User: The surface this nanobody covers is mostly helical, greasy through the middle and dotted with charged side chains. It belongs to a CARD domain-containing protein from Oryzias melastigma, and the chain may be one domain of it.
Target sequence: MKDHEQQNSSLHTEKLRRKRLAFIEKVSHPTLNTLLLKMCQCGVITSSEEENIRAENHRSERARLLWDTVTNKGASSILIEKLKDEDEFCFEYLILNCSQF
Starting nanobody sequence: QVQLVESGGGLVQAGGSLRLSCTASGYLSSLNIVAWYRQAPGKERELVAAIFRNGNIEYADSVKGRFTISRDNTKNTVSLQMDSLKPEDTAVYYCNALRINRSSPTAIEFWGQGTQVTVSS

The two are predicted to dock like this:
């Protein structure tokens, strides 16, 4: 029961991969900082994880760390929902890059 | 329900120009993204250009500087001006639009029928 959505077709995996690439490409430093704060506030990441991610000064590497940390916890949908609220263009860019799948 | 109708495809010599048009039923401003995709025989469909509701534009690297996407809200039309055409641009070109749901991170997508562009040497 609980596995069938996570055992879904390779289509879901590919869409998530495409969203990751688009996020890393387009997300800004200000948006990243806000998302990082919100992920910590809602309990998705710990204070230690927040500190580690915030220590990365390069925008694209910070984006990778945030995305991967959240995704490894199974919480990518929460991150994407917050992105939609914070940066509609970046969210639209994510959707554009996975519309084929 | 939004319907997309493409026009402007055809045969053109290399170095020539074509202008594709995509006319939407309904109001263009209700669509978050309008885009052109292309698919050559035996290849995957690829993004060519997109125009976002806020006016931002994205191009594939292979067409930058040669193609121009534009929007005319009075005619409810998105156009793709294709200059300096190459045989590699030969493909079926599709108009695509996305309406993003306000209450979820999902989109409703609409596709046109496609229009053939053929660039001869």
């Amino acid at each position: 029961m609980k596995d069938h959505e996570q055992q879904n077709s390779s289509l879901h995996t590919e869409k998530l991969r495409r969203k990751r690439l688009a996020f890393i490409e387009k997300v800004s430093h200000p948006t990243l900082n806000t998302l990082l704060l919100k992920m910590c506030q809602c309990g998705v990441i710990t204070s230690s994880e927040e500190e580690n991610i915030r220590a990365e000064n390069h925008r694209s590497e910070r984006a990778r760390l945030l995305w991967d940390t959240v995704t490894n916890k199974g919480a990518s949908s929460i991150l994407i929902e917050k992105l939609k609220d914070e940066d509609e263009f970046c969210f639209e860019y994510l959707i554009l890059n996975c519309s084929q799948f | 329900q939004v319907q997309l109708v493409e026009s402007g495809g055809g045969l053109v010599q290399a170095g020539g120009s074509l202008r594709l048009s995509c006319t939407a039923s309904g109001y263009l401003s209700s669509l978050n993204i309008v885009a052109w995709y292309r698919q050559a025989p035996g290849k995957e469909r690829e993004l060519v250009a997109a125009i976002f509701r806020n006016g931002n534009i994205e191009y594939a690297d292979s067409v930058k500087g040669r193609f121009t996407i534009s929007r005319d809200n009075t005619k409810n039309t998105v156009s793709l001006q294709m200059d300096s055409l190459k045989p590699e641009d030969t493909a079926v070109y599709y108009c695509n639009a996305l309406r993003i749901n306000r209450s979820s991170p999902t989109a409703i997508e609409f596709w046109g029928q496609g229009t053939q562009v053929t660039v001869s040497s």
How does the starting design sit on that surface?

Model: All three CDRs and some framework take part. Numbers run sequentially along each chain, not by an antibody scheme. In CDR1, the binder's I33 lies against the target's E92 and L96, and N32 hydrogen-bonds to E92. In CDR2, F52 rests on F89, E92, Y93 and L96, while E58 forms a salt bridge with K26. In CDR3, L98 and I100 cover greasy residues around I95 and F91, and the backbones of N101, R102 and S104 hydrogen-bond to K84. Framework residues R45 and W111 meet Q100. These poses, and every outcome we discuss, are a structural model's likely but untested predictions.

User: Start in CDR2, with F52→L/E58→S. That trades an aromatic ring for a smaller greasy chain, and an acid for a small polar residue. What happens?

Model: F52→L/E58→S is predicted to diminish binding greatly, so the starting design stays the best design so far. F52 had covered F89, E92, Y93 and L96, and E58 had paired with K26 and touched Y93. The model finds no reliable pose for the new pair, so its contacts can't be read. Losing aromatic bulk and a negative charge facing a lysine probably hurts, but the two swaps can't be separated.

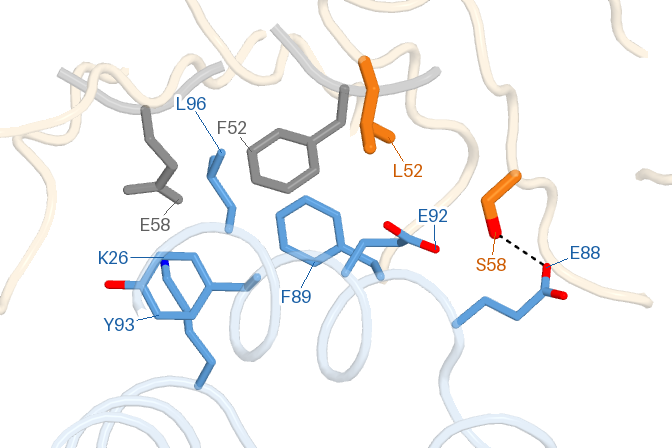
Close-up of F52→L/E58→S near target residues K26, E88, F89, E92, Y93 and L96, with the old side chains gray, the new ones orange and the target's residues blue. The close-ups each come from a single predicted structure, whose polar contacts are dashed; the text counts only contacts that most of the models share.

User: Staying in CDR2, what does N54→K do on its own?

Model: N54→K ranks higher than the start and becomes the best design so far. N54 only grazed the target's F89, whereas K54 forms a salt bridge with E88. Opposite charges meeting at the rim of the interface are the likely reason, and with a single swap, the gain belongs to K54.

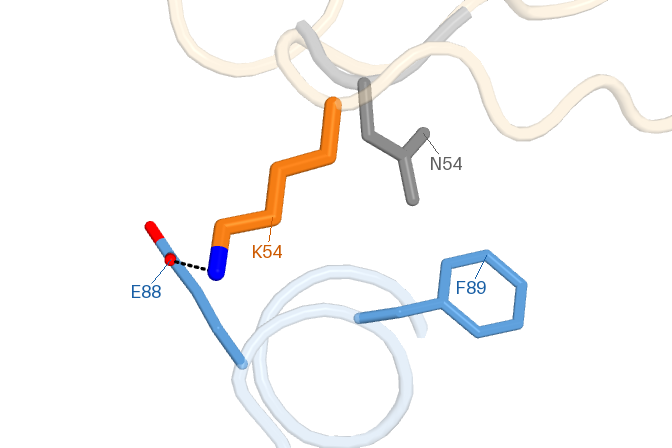
Close-up of N54→K beside target residues E88 and F89.

User: With K54 in place, consider I33→Q/A50→G. One swap puts a polar amide in CDR1, and the other trims a small CDR2 side chain to nothing. How does that rank?

Model: I33→Q/A50→G ranks far lower, and neither swap is kept. I33 had rested on E92 and L96, and A50 lightly met L96. No dependable pose emerges for the variant, so the new contacts are unknown. A polar side chain is probably a poor match for the greasy L96, though A50→G may share the blame.

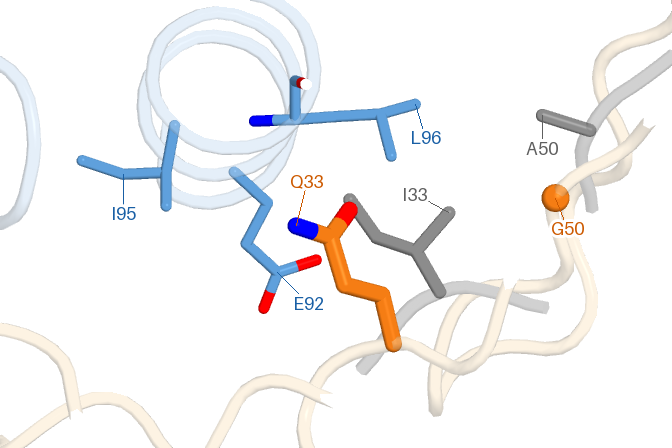
Close-up of I33→Q/A50→G near target residues E92, I95 and L96.

User: Next door, N32→E/A50→N puts an acid in CDR1 and a larger polar residue in CDR2. Does the interface tolerate it?

Model: The modelled interface deteriorates badly with N32→E/A50→N, so the best design so far is unchanged. N32 had hydrogen-bonded to E92, and A50 had skimmed L96. Again the model offers no pose worth reading. An acid at position 32 would bring negative charge towards E92, a plausible source of repulsion, but the swap at A50 could matter just as much.

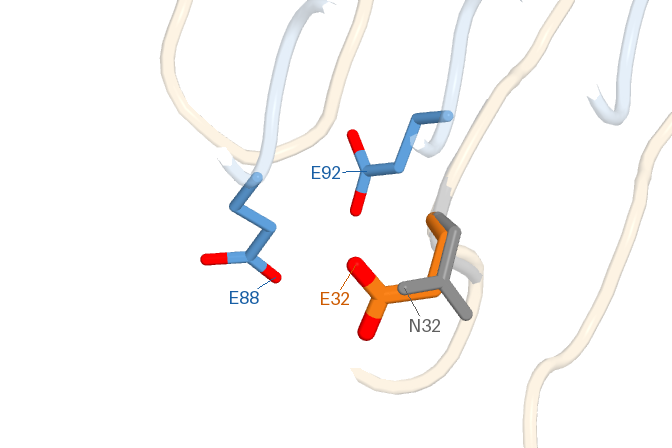
Close-up of N32→E, laid onto the earlier design's pose, near target residues E88 and E92.

User: Moving to the far end of CDR3, what about T106→D/E109→Q? One swap adds an acid and the other removes one.

Model: T106→D/E109→Q is predicted to boost binding, and both swaps are carried forward. D106, like T106 before it, has no lasting contact with the target here. E109 had brushed S99 and Q100, while Q109 lies against S99 and its side chain hydrogen-bonds to that residue's backbone. The visible change favours the neutral amide at 109, but the contacts alone don't show how much D106 contributes.

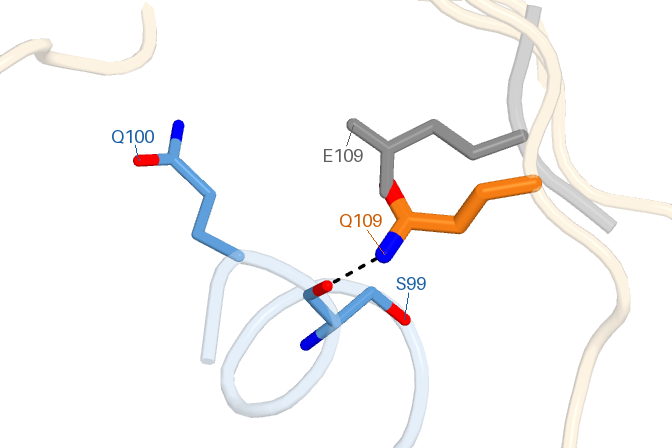
Close-up of E109→Q near target residues S99 and Q100.

User: Back to CDR1 and CDR2 with I33→W/R53→K: a much larger aromatic side chain, and one basic residue exchanged for another. Better or worse?

Model: Much worse: I33→W/R53→K ranks far lower, and I33 and R53 stay. W33 actually gains contacts, reaching E92, I95 and L96 and hydrogen-bonding to the backbone of E92. Elsewhere the binder shifts. K53 lacks the salt bridge R53 made with E88, K54 loses its own bridge to E88, and L98 leaves L96 and S99. The bulky tryptophan may force that shift, though R53→K may also contribute.

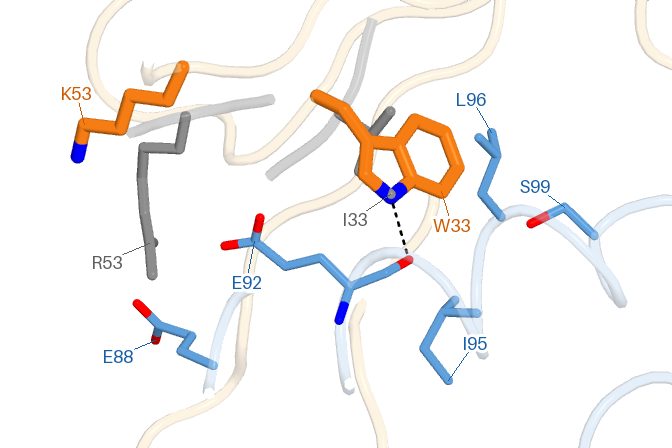
Close-up of I33→W/R53→K near target residues E88, E92, I95, L96 and S99.

User: In the middle of CDR3, R102→Y/P105→A replaces a charged chain with an aromatic one and a proline with alanine. What is the result?

Model: The modelled interface improves with R102→Y/P105→A, which becomes the best design so far. R102 had only a backbone hydrogen bond to K84. Y102 lies along K84, E88 and F91 and hydrogen-bonds to E88 and E92. P105 had just grazed I95, while A105 rests on F91 and its backbone hydrogen-bonds to K19. Tyrosine's ring and hydroxyl plausibly suit a patch that is both greasy and acidic, but the two swaps share the credit.

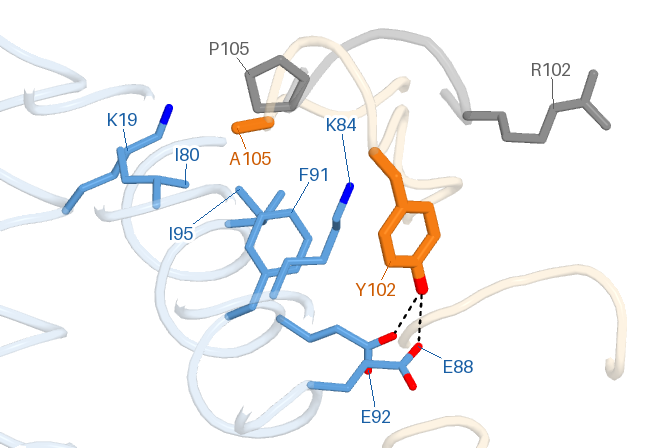
Close-up of R102→Y/P105→A, with the old binder laid onto the new pose, near target residues K19, I80, K84, E88, F91, E92 and I95.

User: Just beside them, what does S104→N change?

Model: Almost nothing: S104→N ranks about level with the best design so far, and S104 is kept. By this stage S104 has no lasting contact with the target, and N104 only skims K19. A small polar swap at a spot carrying little of the interface would be expected to matter little.

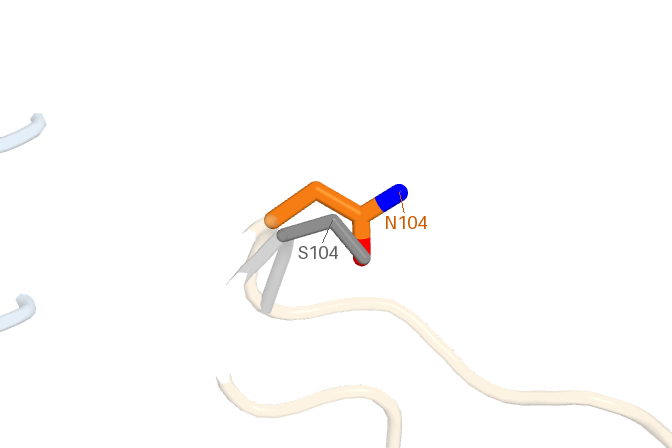
Close-up of S104→N, with no target residue close enough to be drawn.

User: Now E58→Y/Y102→R, which turns an acid into an aromatic residue in CDR2 and puts arginine back at 102 in CDR3. How does it fare?

Model: E58→Y/Y102→R is predicted to diminish binding, so E58 and Y102 remain. E58 had bridged to K26 and touched F89 and Y93; Y58 still meets K26 and Y93, but without the salt bridge. R102 does form one with E88, yet it gives up the contact with F91 and the hydrogen bond to E92. The losses seem to outweigh the new charge pair, though the model can't say which swap costs more.

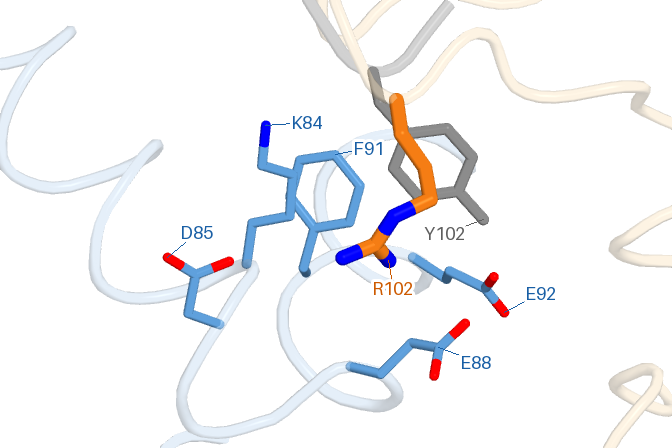
Close-up of Y102→R near target residues K84, D85, E88, F91 and E92.

User: What about F52→I/D106→L, with a branched greasy residue in CDR2 and the acid in CDR3 made greasy?

Model: F52→I/D106→L ranks far lower, and both swaps are dropped. I52 keeps F52's contacts with F89, E92 and Y93 and even adds L96, so a contact tally at 52 doesn't explain the fall. The clearer loss is at 106: in the best design so far D106 has a salt bridge with the target's K15, and L106 has no lasting contact. Losing that charge pair probably hurts, but the missing aromatic ring at 52 may too.

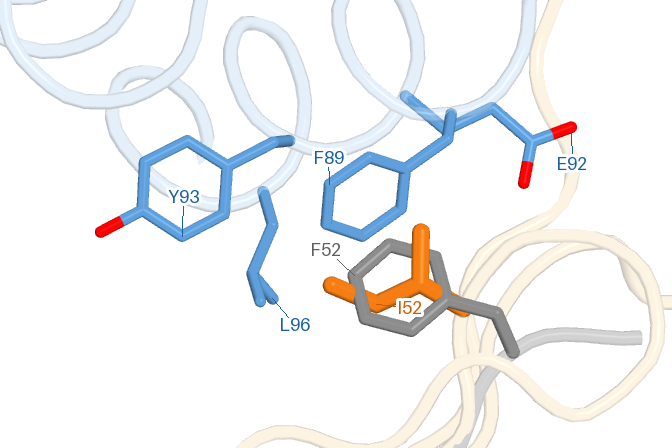
Close-up of F52→I near target residues F89, E92, Y93 and L96.

User: Then L98→P/Y102→K, both in CDR3. Can a proline and a lysine stand in there?

Model: Not according to the model: L98→P/Y102→K is predicted to diminish binding greatly. L98 had covered I95 and L96, and P98 keeps only I95. Y102 had its broad contact with K84, E88 and F91 plus hydrogen bonds to two glutamates, while K102 retains just a backbone hydrogen bond to K84. Less greasy cover and a lost ring are likely causes, not separable here. The best design so far stands.

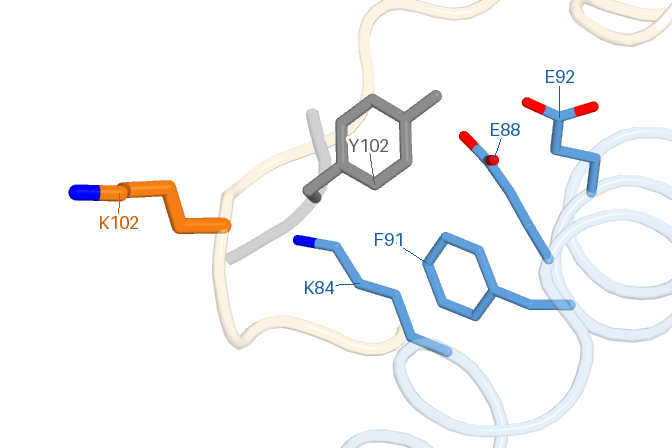
Close-up of Y102→K near target residues K84, E88, F91 and E92.

User: Take K54→N/Q109→E, which returns both positions to their starting residues. Where does that land?

Model: K54→N/Q109→E ranks lower, so K54 and Q109 stay. N54 merely grazes E88, where K54 had a salt bridge. E109 still touches S99 but loses Q109's hydrogen bonds to the S99 backbone and to Q100. Giving up the opposite charge facing E88 probably matters, and the acid at 109 may add to the loss.

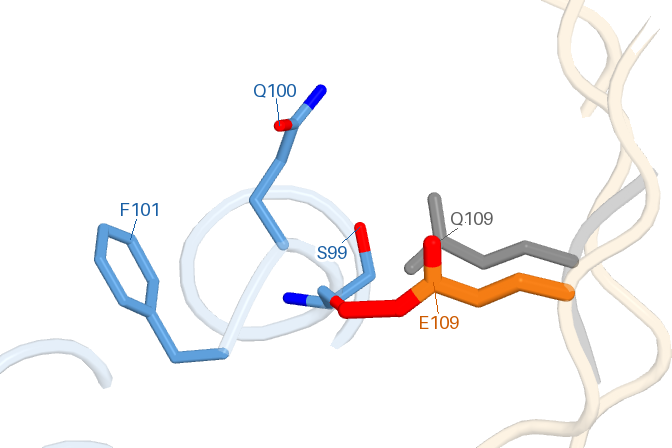
Close-up of Q109→E near target residues S99, Q100 and F101.

User: And A105→P/Q109→D, with proline back at 105 and a shorter acid at 109?

Model: The modelled interface deteriorates sharply, and A105→P/Q109→D is set aside. A105 had a backbone hydrogen bond to K19 and contact with F91; P105 keeps neither. D109 only skims S99, without Q109's hydrogen bonds. Proline has no backbone hydrogen to give, and aspartate is short as well as charged, so either swap could plausibly hurt.

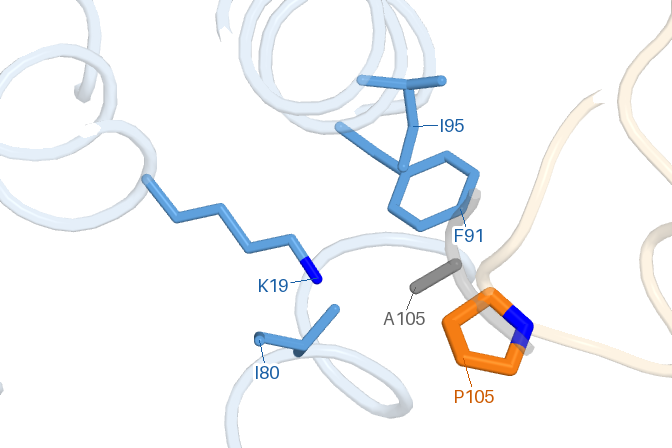
Close-up of A105→P near target residues K19, I80, F91 and I95.

User: Try N32→Q/Q109→Y instead, a slightly longer amide in CDR1 and an aromatic residue at the end of CDR3. What does the model say?

Model: N32→Q/Q109→Y ranks higher and becomes the best design so far, with both swaps carried forward. Q32 meets E92 as lightly as N32 did. Y109 changes more: it rests on C98 and S99, and its side chain hydrogen-bonds to the backbone of I95. Nearby, L47 now reaches L96 and N96 hydrogen-bonds to S99, though Y102 drops its hydrogen bond to E88. The larger aromatic surface at 109 is the likelier source of the gain, but Q32 isn't ruled out.

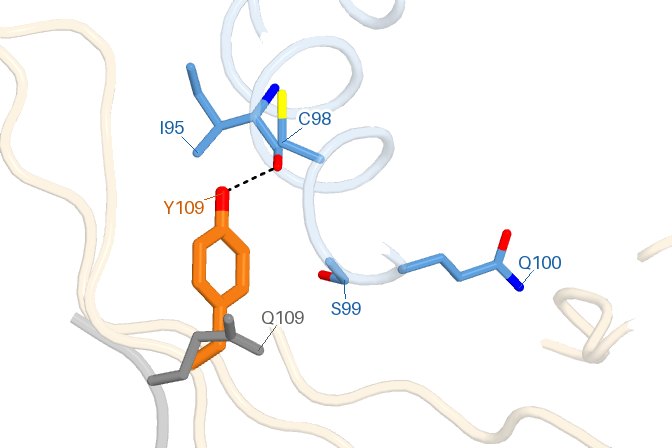
Close-up of Q109→Y near target residues I95, C98, S99 and Q100.

User: On that background, what does Y102→K do alone?

Model: Y102→K alone ranks far lower, so Y102 stays. The tyrosine touches K84, E88, F91 and E92 and hydrogen-bonds to E92; the lysine is left with a backbone hydrogen bond to K84. The salt bridge between D106 and K15 disappears as well. With no other swap involved, the fall can be put down to position 102, where lysine probably can't replace the ring's contacts.

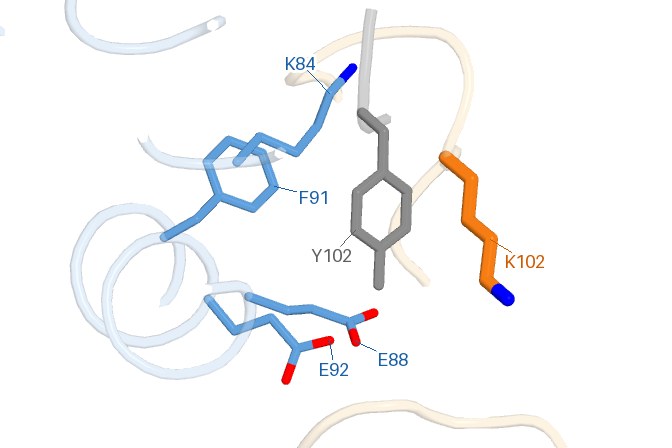
Close-up of Y102→K, made alone, near target residues K84, E88, F91 and E92.

User: Return to CDR2 with F52→P/E58→D. One swap brings in a proline, and the other keeps the acid but shortens it. Does the charge survive?

Model: It doesn't, and F52→P/E58→D is predicted to diminish binding greatly. The binder shifts, and neither P52 nor D58 keeps a lasting contact. That removes F52's cover of F89, E92 and Y93 and E58's salt bridge with K26. I33 also leaves E92, and K54 loses E88. New contacts, such as a salt bridge from R53 to E92, don't make up for this. Aspartate's shorter reach may matter, but so may the lost ring. The best design so far is unchanged.

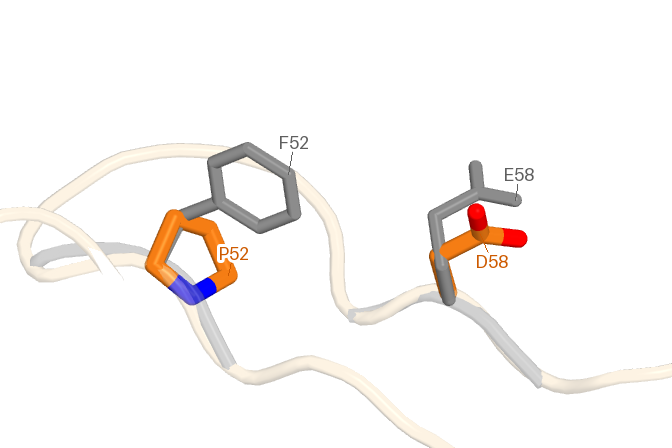
Close-up of F52→P/E58→D, with the old binder laid onto the new pose and no target residue close enough to be drawn.

User: How about F52→V/L98→D, a small greasy residue in CDR2 and an acid in CDR3?

Model: F52→V/L98→D ranks far lower, and F52 and L98 are retained. F52 had covered F89, E92 and Y93, and L98 had covered I95 and L96. The model gives no trustworthy pose for the variant. A charged side chain facing I95 and L96 is probably unfavourable, and valine offers much less surface than phenylalanine, but the pair was tested only together.

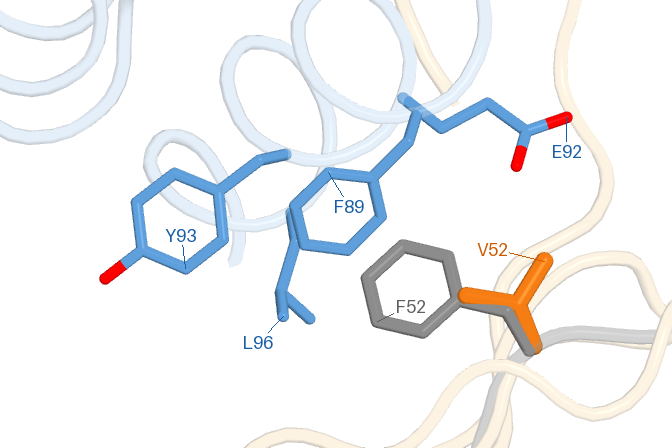
Close-up of F52→V, laid onto the earlier design's pose, near target residues F89, E92, Y93 and L96.

User: Which design stands as the best overall, and what does this target want from a binder?

Model: The best overall is the one that gained N32→Q/Q109→Y. Relative to the start it carries N32→Q, N54→K, R102→Y, P105→A, T106→D and E109→Y, and it ranks far higher.
Final nanobody sequence: QVQLVESGGGLVQAGGSLRLSCTASGYLSSLQIVAWYRQAPGKERELVAAIFRKGNIEYADSVKGRFTISRDNTKNTVSLQMDSLKPEDTAVYYCNALRINYSSADAIYFWGQGTQVTVSS

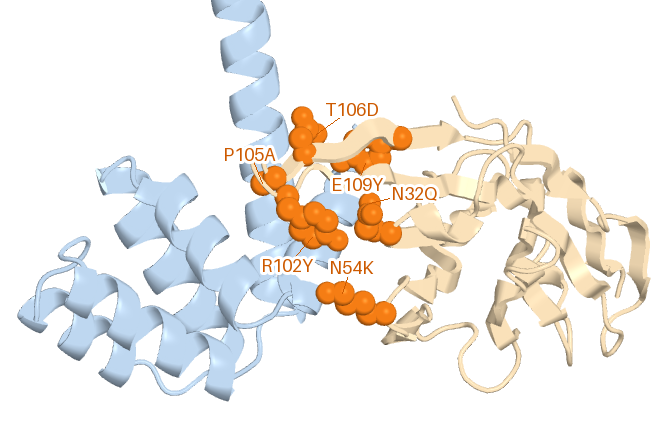
The whole final complex, with the target pale blue, the binder pale orange and the side chains that differ from the start shown as orange spheres.

The predictions favor a greasy core with well-placed charges around it. At the core, I33, F52 and L98 cover the target's F89, Y93, I95 and L96. Keep phenylalanine at 52: leucine, isoleucine, valine and proline all came with large predicted losses, though always beside another swap. Keep a mid-sized greasy residue at 33, where both glutamine and tryptophan fared badly in pairs, and leucine at 98 rather than proline or aspartate. A50 is best left small but not stripped to glycine, again on paired evidence.

Position 102 wants tyrosine, which meets F91 and the acidic E88 and E92 together. Lysine there is clearly disfavored, even alone, and arginine also ranked lower in a pair. Around the edge, match charges: K54 to E88, which helped by itself, E58 to K26, and D106 to K15. The last two rest on paired swaps. At 105, alanine looks better than proline, and at 109 a neutral side chain, tyrosine above all, looks better than an acid, both with the same caution. Avoid adding an acid at 32, near E92. Position 104 seems free to vary, at least between serine and asparagine.